Redesigning a nanobody against a Micromonospora N-acetyltransferase

Our target is a RimJ/RimL family protein N-acetyltransferase from Micromonospora.

Target sequence: MPDSGTVEPVDLAAPGLSLRPWRVTDTPGVLTALTDPATARWNPQAVTDEAGAAEWLRRRMDADDGAISLAVTDTADGALLGAVSLHHIHGEDAQVGYWTTAAARGRRVATRAVTVLTGWGFDRLGLHRIELCHAVPNVASCRVAERAGYAAEGVLRQSHRYGDGRRYDEHLHARLATDPPPTL

Starting nanobody, numbered sequentially rather than by an antibody scheme: AVQLQASGGGFVQPGGSLRLSCAASGFTFRFYAMGWFRQAPGKEREFVSYIIVITGKTYYEDSVKGRFTISRDNSKNTVYLQMNSLRAEDTATYYCAARSVLSERPSLEKLEYWGQGTQVTVSS

Backbone model:
Amino acid sequence: MPDSGTVEPVDLAAPGLSLRPWRVTDTPGVLTALTDPATARWNPQAVTDEAGAAEWLRRRMDADDGAISLAVTDTADGALLGAVSLHHIHGEDAQVGYWTTAAARGRRVATRAVTVLTGWGFDRLGLHRIELCHAVPNVASCRVAERAGYAAEGVLRQSHRYGDGRRYDEHLHARLATDPPPTL
Amino acid sequence: AVQLQASGGGFVQPGGSLRLSCAASGFTFRFYAMGWFRQAPGKEREFVSYIIVITGKTYYEDSVKGRFTISRDNSKNTVYLQMNSLRAEDTATYYCAARSVLSERPSLEKLEYWGQGTQVTVSS
């Protein structure tokens, strides 16, 4: 009862989207999204049931490992469309991550969410450099990086293990606070 | 409910040091910027210092830069202000405040929290 007095921060606005803190009631949508095969392949989170999804959420709501994770929702109906995060925050540097629900694909949700979070990270957190990495075969993520203004910097050899258990080369992209804003 | 508990004020001679603490509860610590403001009698409240909790990035009013250091302890949801080389003009009531970093436009009443003041008196 006293804990119900925790004040939630105001949502971060994006065109047609709201980026907000996670809620316990997001658990069903998170379970559906993280067990979707395309999401599990490129964003493996070891979530296979409702208890795992609830723990995934609890970590994002309570635990701190140098990260801010936000739910991406549709302003029209409040539907969960994805997630976006800044992580490995250290000094003026961070990495950005995201995933989208199957229903949200093809609507440039990730591009809009990443673009807004990136600008917010520069303007409100004082970050200077944000990195985006994706497996080389994940062409959808490459398009998100390009559209969000993350310049290509190179290839990281077998730098991350993905949902099929294999290590992949990753494209490294980055944006600087001094870069011109992207054209959406 | 949000609570900001400020402490550590007191009497000190010029050139001395004090450490203020502000323990926070009732919100998710990493989503906030926290800091210190001060008000001397007959004067307007003025900014002293604040810290963005998640990044640790700090900001200072020019008159305290180099003398005051703000820091935080995430395990205790607490912000500290180490005040060194204190001067008579630092005498004021010091207030801890918190503001969401997620707010696009914070309202004065919704997104701004203030603790009770703690008195700092610098006098011979």
């Amino acid at each position: 009862m006293p804990d119900s007095g925790t004040v939630e921060p105001v949502d971060l606005a994006a065109p047609g989207l709201s980026l907000r803190p996670w809620r316990v009631t997001d658990t069903p949508g998170v379970l559906t999204a993280l067990t979707d095969p395309a999401t599990a392949r490129w964003n493996p989170q070891a979530v296979t049931d409702e208890a795992g999804a609830a723990e995934w959420l609890r970590r994002r709501m309570d635990a701190d490992d140098g990260a801010i994770s936000l739910a991406v929702t549709d302003t029209a109906d409040g539907a969960l469309l994805g997630a976006v995060s800044l992580h490995h925050i250290h000094g003026e540097d961070a990495q950005v991550g995201y995933w989208t629900t199957a229903a949200a694909r093809g609507r440039r949700v990730a591009t809009r969410a990443v673009t807004v979070l990136t600008g917010w990270g520069f303007d409100r957190l004082g970050l200077h450099r944000i990195e985006l990495c994706h497996a080389v075969p994940n062409v959808a993520s490459c398009r998100v990086a390009e559209r969000a203004g993350y310049a290509a910097e190179g290839v990281l050899r077998q730098s991350h293990r993905y949902g099929d258990g294999r290590r992949y080369d990753e494209h490294l992209h980055a944006r600087l606070a001094t870069d011109p804003p992207p054209t959406l | 409910a949000v609570q900001l508990q400020a402490s550590g004020g007191g009497f000190v001679q010029p050139g001395g040091s004090l450490r203020l603490s502000c323990a926070a509860s009732g919100f998710t610590f990493r989503f906030y910027a926290m800091g210190w403001f001060r008000q001397a009698p007959g004067k307007e409240r003025e900014f002293v210092s604040y810290i963005i909790v998640i990044t640790g990035k700090t900001y200072y009013e020019d008159s305290v830069k180099g003398r005051f250091t703000i820091s935080r302890d995430n395990s205790k949801n607490t912000v500290y202000l180490q005040m060194n080389s204190l001067r008579a003009e630092d005498t004021a009531t010091y207030y801890c405040a918190a503001r969401s970093v997620l707010s696009e436009r914070p309202s004065l009443e919704k997104l701004e929290y203030w603790g009770q003041g703690t008195q700092v008196t610098v006098s011979s």

Every structure here is predicted, and every binding outcome is inferred from those structures rather than measured.

We begin with T55A, V101Y and S103Y, which the model says weaken the interface. Binder Thr55 and Val101 originally rest against target Leu125, while the binder's Ser103 backbone hydrogen-bonds to target Arg124. The tyrosines may be too bulky, but the variant cannot be placed reliably. Our parent sequence, the best design so far, remains the starting one.

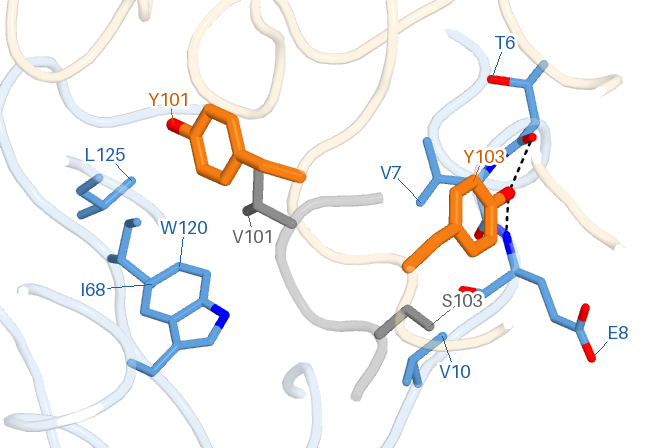
V101Y and S103Y near target Val10, Trp120 and Leu125, with old side chains gray, new ones orange and target residues blue. Dashes in these pictures mark polar contacts in a single prediction; the text goes by what most predictions agree on, which may be fewer bonds.

Next, F31K, I54W and S103W are a predicted step backward. Binder Phe31 and Ile54 cover a nonpolar patch around target Ile68. Adding charge and bulk there plausibly spoils the fit, though the new contacts are uncertain.

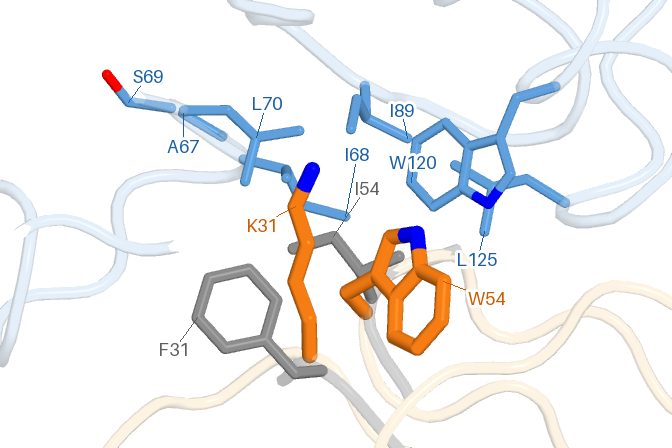
I54W and F31K, overlaid on the parent's pose, near target Ile68, Leu70 and Ile89.

F31L, K57H and Y113I presumably make the binder inferior to the parent sequence. Binder Lys57 forms a salt bridge with target Glu92, which a shorter, mostly neutral histidine would struggle to keep. Without a dependable structure, that remains an inference.

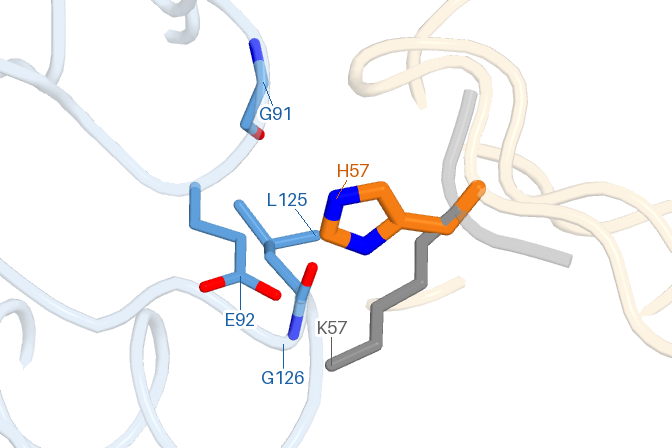
K57H near target Glu92 and Gly126.

With F31Y, I54V and V101L, the nanobody is predicted to bind more tightly. Its pose shifts, and its Tyr31 stays against target Ile68 while hydrogen-bonding to the Ser69 backbone. Binder Val54 still touches target Ile68 and Leu125, and binder Leu101 preserves the valine's contacts. These conservative substitutions seem to respect the nonpolar surface, and we carry all three forward.

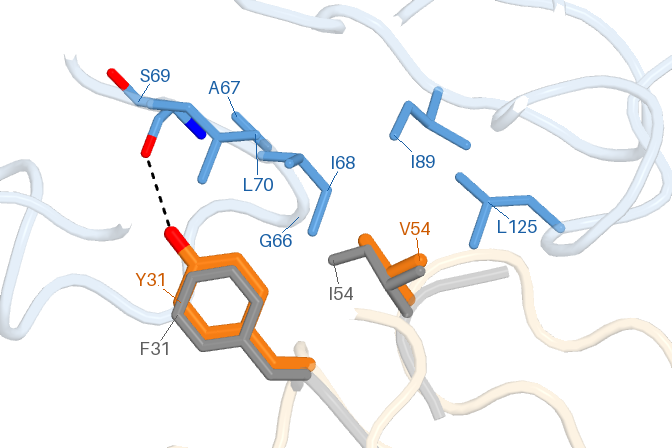
I54V and F31Y near target Ile68, Ser69 and Leu125.

In the modelled complex, the L102P, E112L and Y113K variant binds far less favorably than the parent sequence. Binder Leu102 had nestled among target Leu12, Pro21, Leu70 and Trp120. Proline probably fills that space poorly and constrains CDR3, and no convincing arrangement emerges.

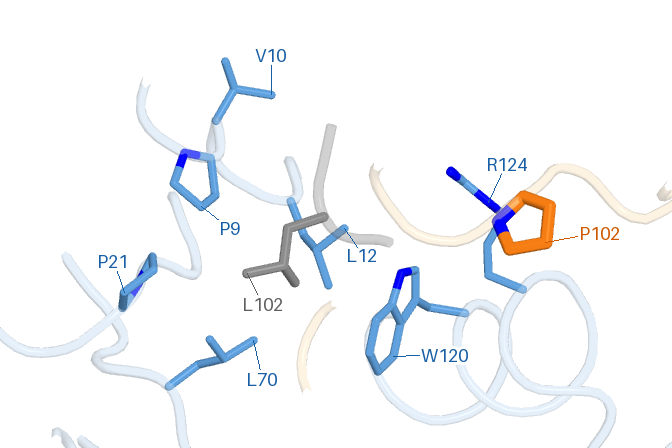
L102P, overlaid on the parent's pose, near target Pro21, Leu70 and Trp120.

The model says I52W, T55V and Y59L greatly weaken the interface. In the binder's CDR2, Ile52 and Thr55 both lean on target Leu125. Tryptophan may crowd that spot, although the variant's position is unresolved.

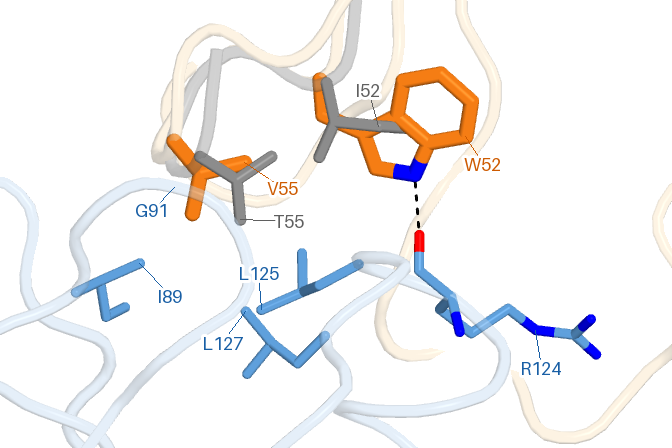
T55V and I52W near target Ile89 and Leu125.

R30K, S100N and S103L are a predicted improvement over the parent sequence. Like the arginine before it, binder Lys30 hydrogen-bonds to the target backbone at Arg60 and Ala67, but it adds a salt bridge to Asp65, a natural match for this acidic loop. As the pose shifts, binder Asn100 bonds to the backbone of target Pro9, replacing serine's bond to target Arg124. Binder Leu103 settles against target Pro9 and Val10, where serine made little contact. Although binder Tyr31 loses its bond to target Ser69, all three substitutions join the parent sequence.

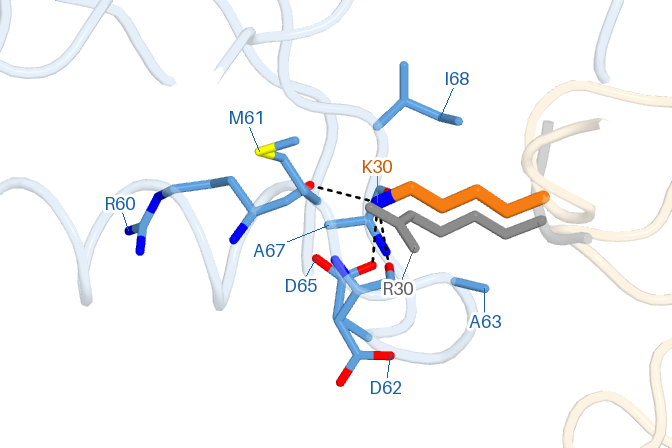
R30K near target Arg60, Asp62, Asp65 and Ala67.

V53T, L103R and E104P presumably leave the binder on par with the parent sequence. Binder position 53 makes no lasting contact either way. Binder Arg103 gives up leucine's packing but keeps its backbone bond to target Arg124, and binder position 104 moves from target Leu12 to Asp11. That preserved bond may explain the tolerance. We keep the parent sequence.

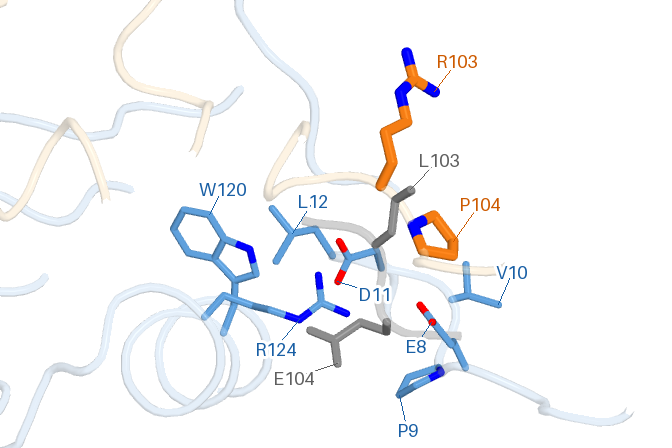
L103R and E104P near target Val10, Asp11 and Arg124.

With V54D, N100F and Y113N, predicted binding is much looser. The variant has no clear placement, but aspartate would bring charge against target Ile68 and Leu125, where binder Val54 sat. Phenylalanine also lacks the amide that binder Asn100 offers to target Pro9.

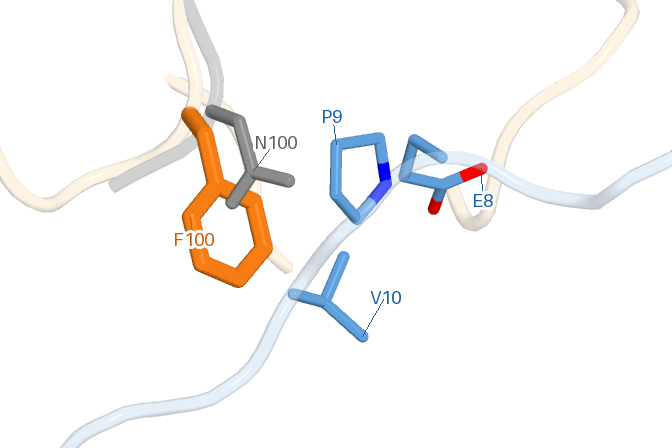
N100F, overlaid on the parent's pose, near target Glu8, Pro9 and Val10.

In the computed complex, the F29P, I52E and E104W variant binds far less favorably. Binder Ile52 had touched target Leu125, and binder Glu104 target Leu12. A carboxylate against the target's Leu125 is one plausible cost, though we cannot trust the new geometry.

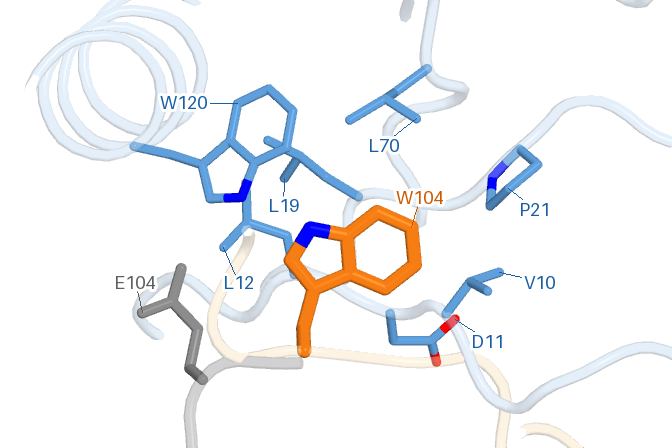
E104W, overlaid on the parent's pose, near target Asp11, Leu12 and Pro21.

The model says Y32H, I52T and Y59V weaken the interface sharply. Binder Tyr32 had lain against target Glu8, and binder Ile52 against target Leu125. Smaller, more polar replacements may cover these poorly, but where they land is unclear.

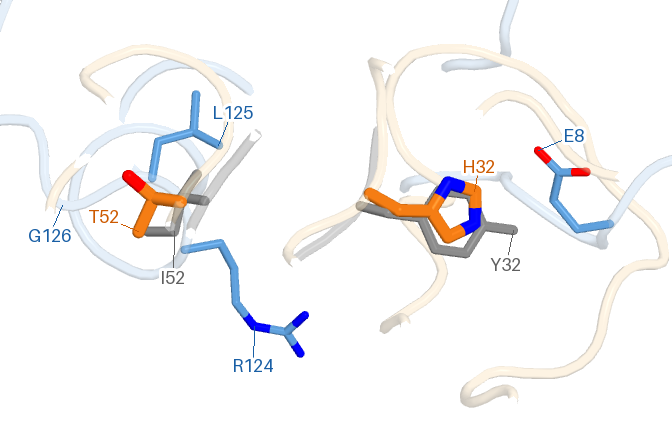
I52T and Y32H, overlaid on the parent's pose, near target Glu8 and Leu125.

F27P, L101Y and E104D are a large predicted step backward. The backbone of binder Leu101 bonds to target Trp120 and Arg124, and a bulky ring could displace it. Tyrosine here also featured in the first trial, but neither trial isolates it or yields a reliable structure.

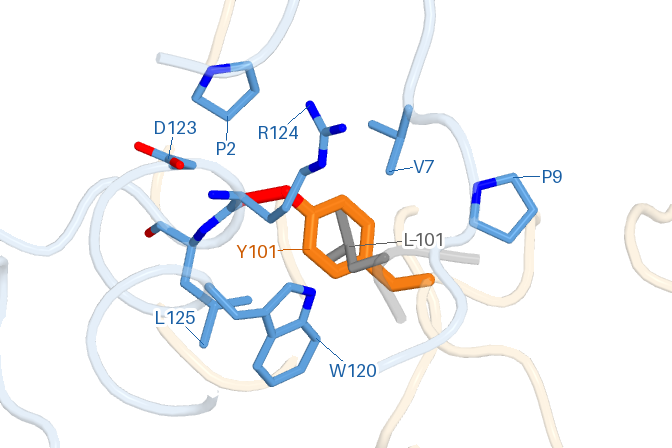
L101Y near target Trp120, Arg124 and Leu125.

I52W, L101T and L111I presumably make the binder far inferior to the parent sequence. Binder Leu111 only grazes target Pro9, so suspicion falls on the other two positions, which engage target Trp120, Arg124 and Leu125. The model cannot settle the replacements' contacts.

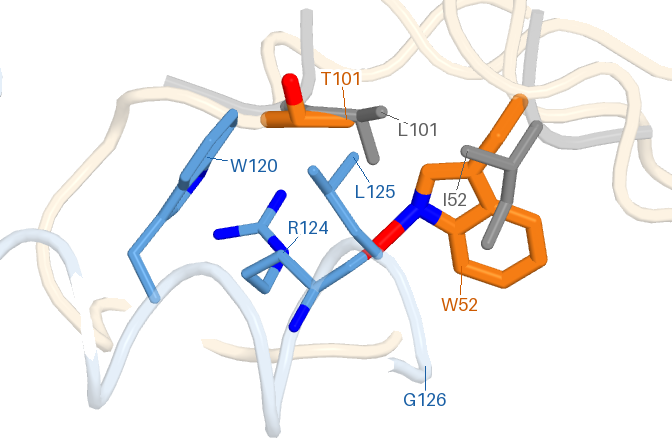
L101T and I52W near target Trp120, Arg124 and Leu125.

With F29G, Y31K and L102R, the nanobody is expected to bind much more loosely. Its Tyr31 and Leu102 share the nonpolar surface around target Pro21. Burying positive charges there is probably costly, and the variant finds no well-defined position.

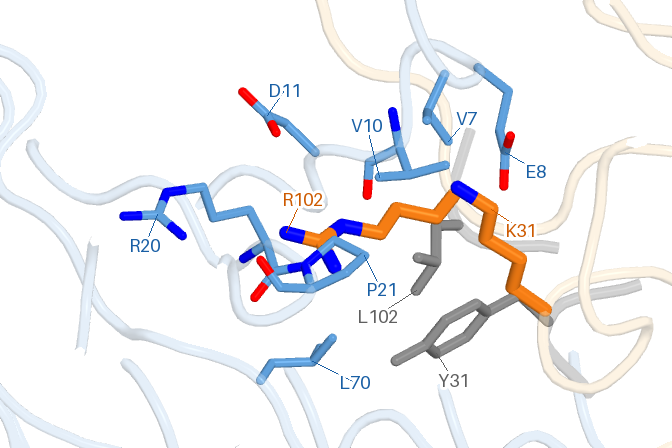
L102R and Y31K, overlaid on the parent's pose, near target Pro21 and Leu70.

In the modelled complex, the T55N, E104K and R105S variant binds more favorably than the parent sequence. Binder Asn55 retains threonine's contact with target Ile89 and adds hydrogen bonds to the target backbone at Gly91 and Leu125, suggesting that an amide suits this edge of the patch. Binder Lys104 gives up glutamate's contact with target Leu12 and, like binder Ser105, merely brushes target Arg124. We carry all three forward, and they share the credit.

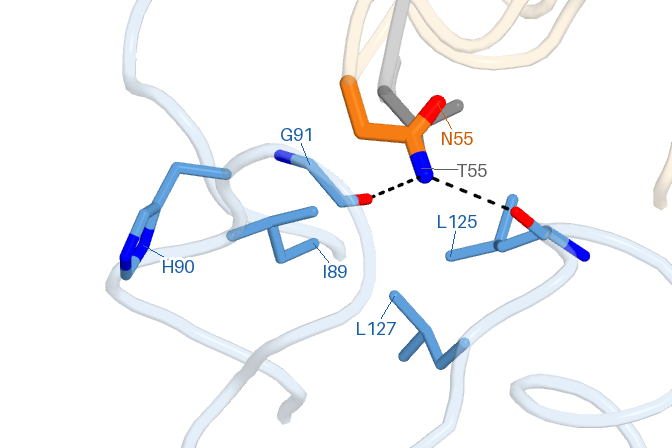
T55N near target Ile89, Gly91 and Leu125.

The model says N55W, K57N and L102Y severely weaken the interface. They remove the binder's Asn55 amide and the charge that pairs with target Glu92, while putting a larger residue where binder Leu102 meets target Pro21 and Trp120. With no credible structure, any of these could be responsible.

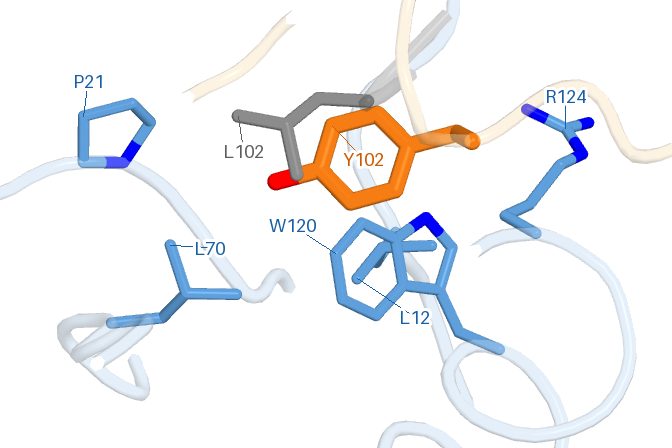
L102Y, overlaid on the parent's pose, near target Pro21 and Trp120.

P106S, L108R and L111M are a predicted improvement over the parent sequence. None of these CDR3 positions had a steady hold on the target. Now binder Ser106 hydrogen-bonds to target Arg124 through both backbone and side chain, and binder Leu101 gains packing against that arginine. Binder Arg108 and Met111 still make no lasting contact, so serine is the likeliest contributor, though it is not tested alone. We keep all three.

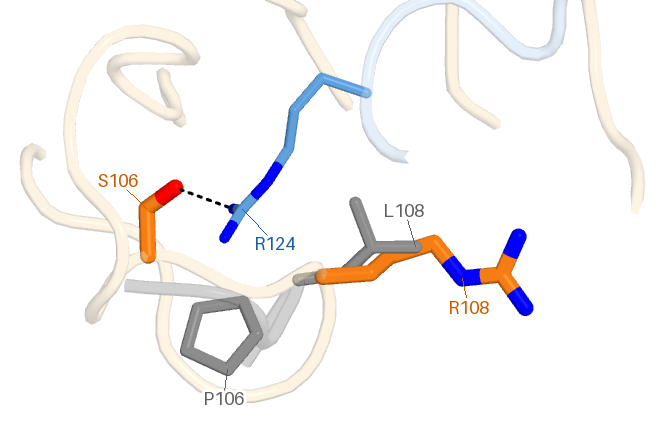
P106S and L108R with target Arg124.

That gives us the best design overall, with a confidently modelled interface and predicted binding far better than at the start.

Final sequence: AVQLQASGGGFVQPGGSLRLSCAASGFTFKYYAMGWFRQAPGKEREFVSYIIVVNGKTYYEDSVKGRFTISRDNSKNTVYLQMNSLRAEDTATYYCAARNLLLKSSSREKMEYWGQGTQVTVSS

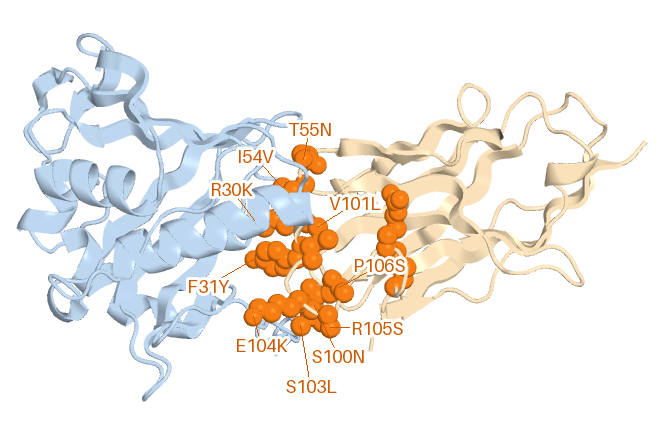
The final complex, with the target pale blue, the binder pale orange and side chains that differ from the start as orange spheres.

So what does this target want? The substitutions came in groups, so each preference is an inference. At the center, the predictions favor moderately sized nonpolar side chains: binder Ile52 and Val54 against target Leu125, binder Leu102 against target Pro21 and Trp120, and binder Leu101 and Leu103 alongside. An aromatic ring at binder position 31 suits target Pro21 and Ile68.

Around that center, they favor matched polar groups. Binder Lys30 and Lys57 pair with target Asp65 and Glu92, binder Asn55 and Asn100 reach the target's backbone, and binder Thr28 and Tyr32 hydrogen-bond to target Glu8. The binder's Ser106 and CDR3 backbone hold target Arg124.

The predictions disfavor charge on the nonpolar patch, large aromatics at binder positions 52, 54, 55 and 100 through 104, proline at 102, and losing the lysine at 57. The designs they favor fill the nonpolar surface without crowding it and add hydrogen bonds around its rim.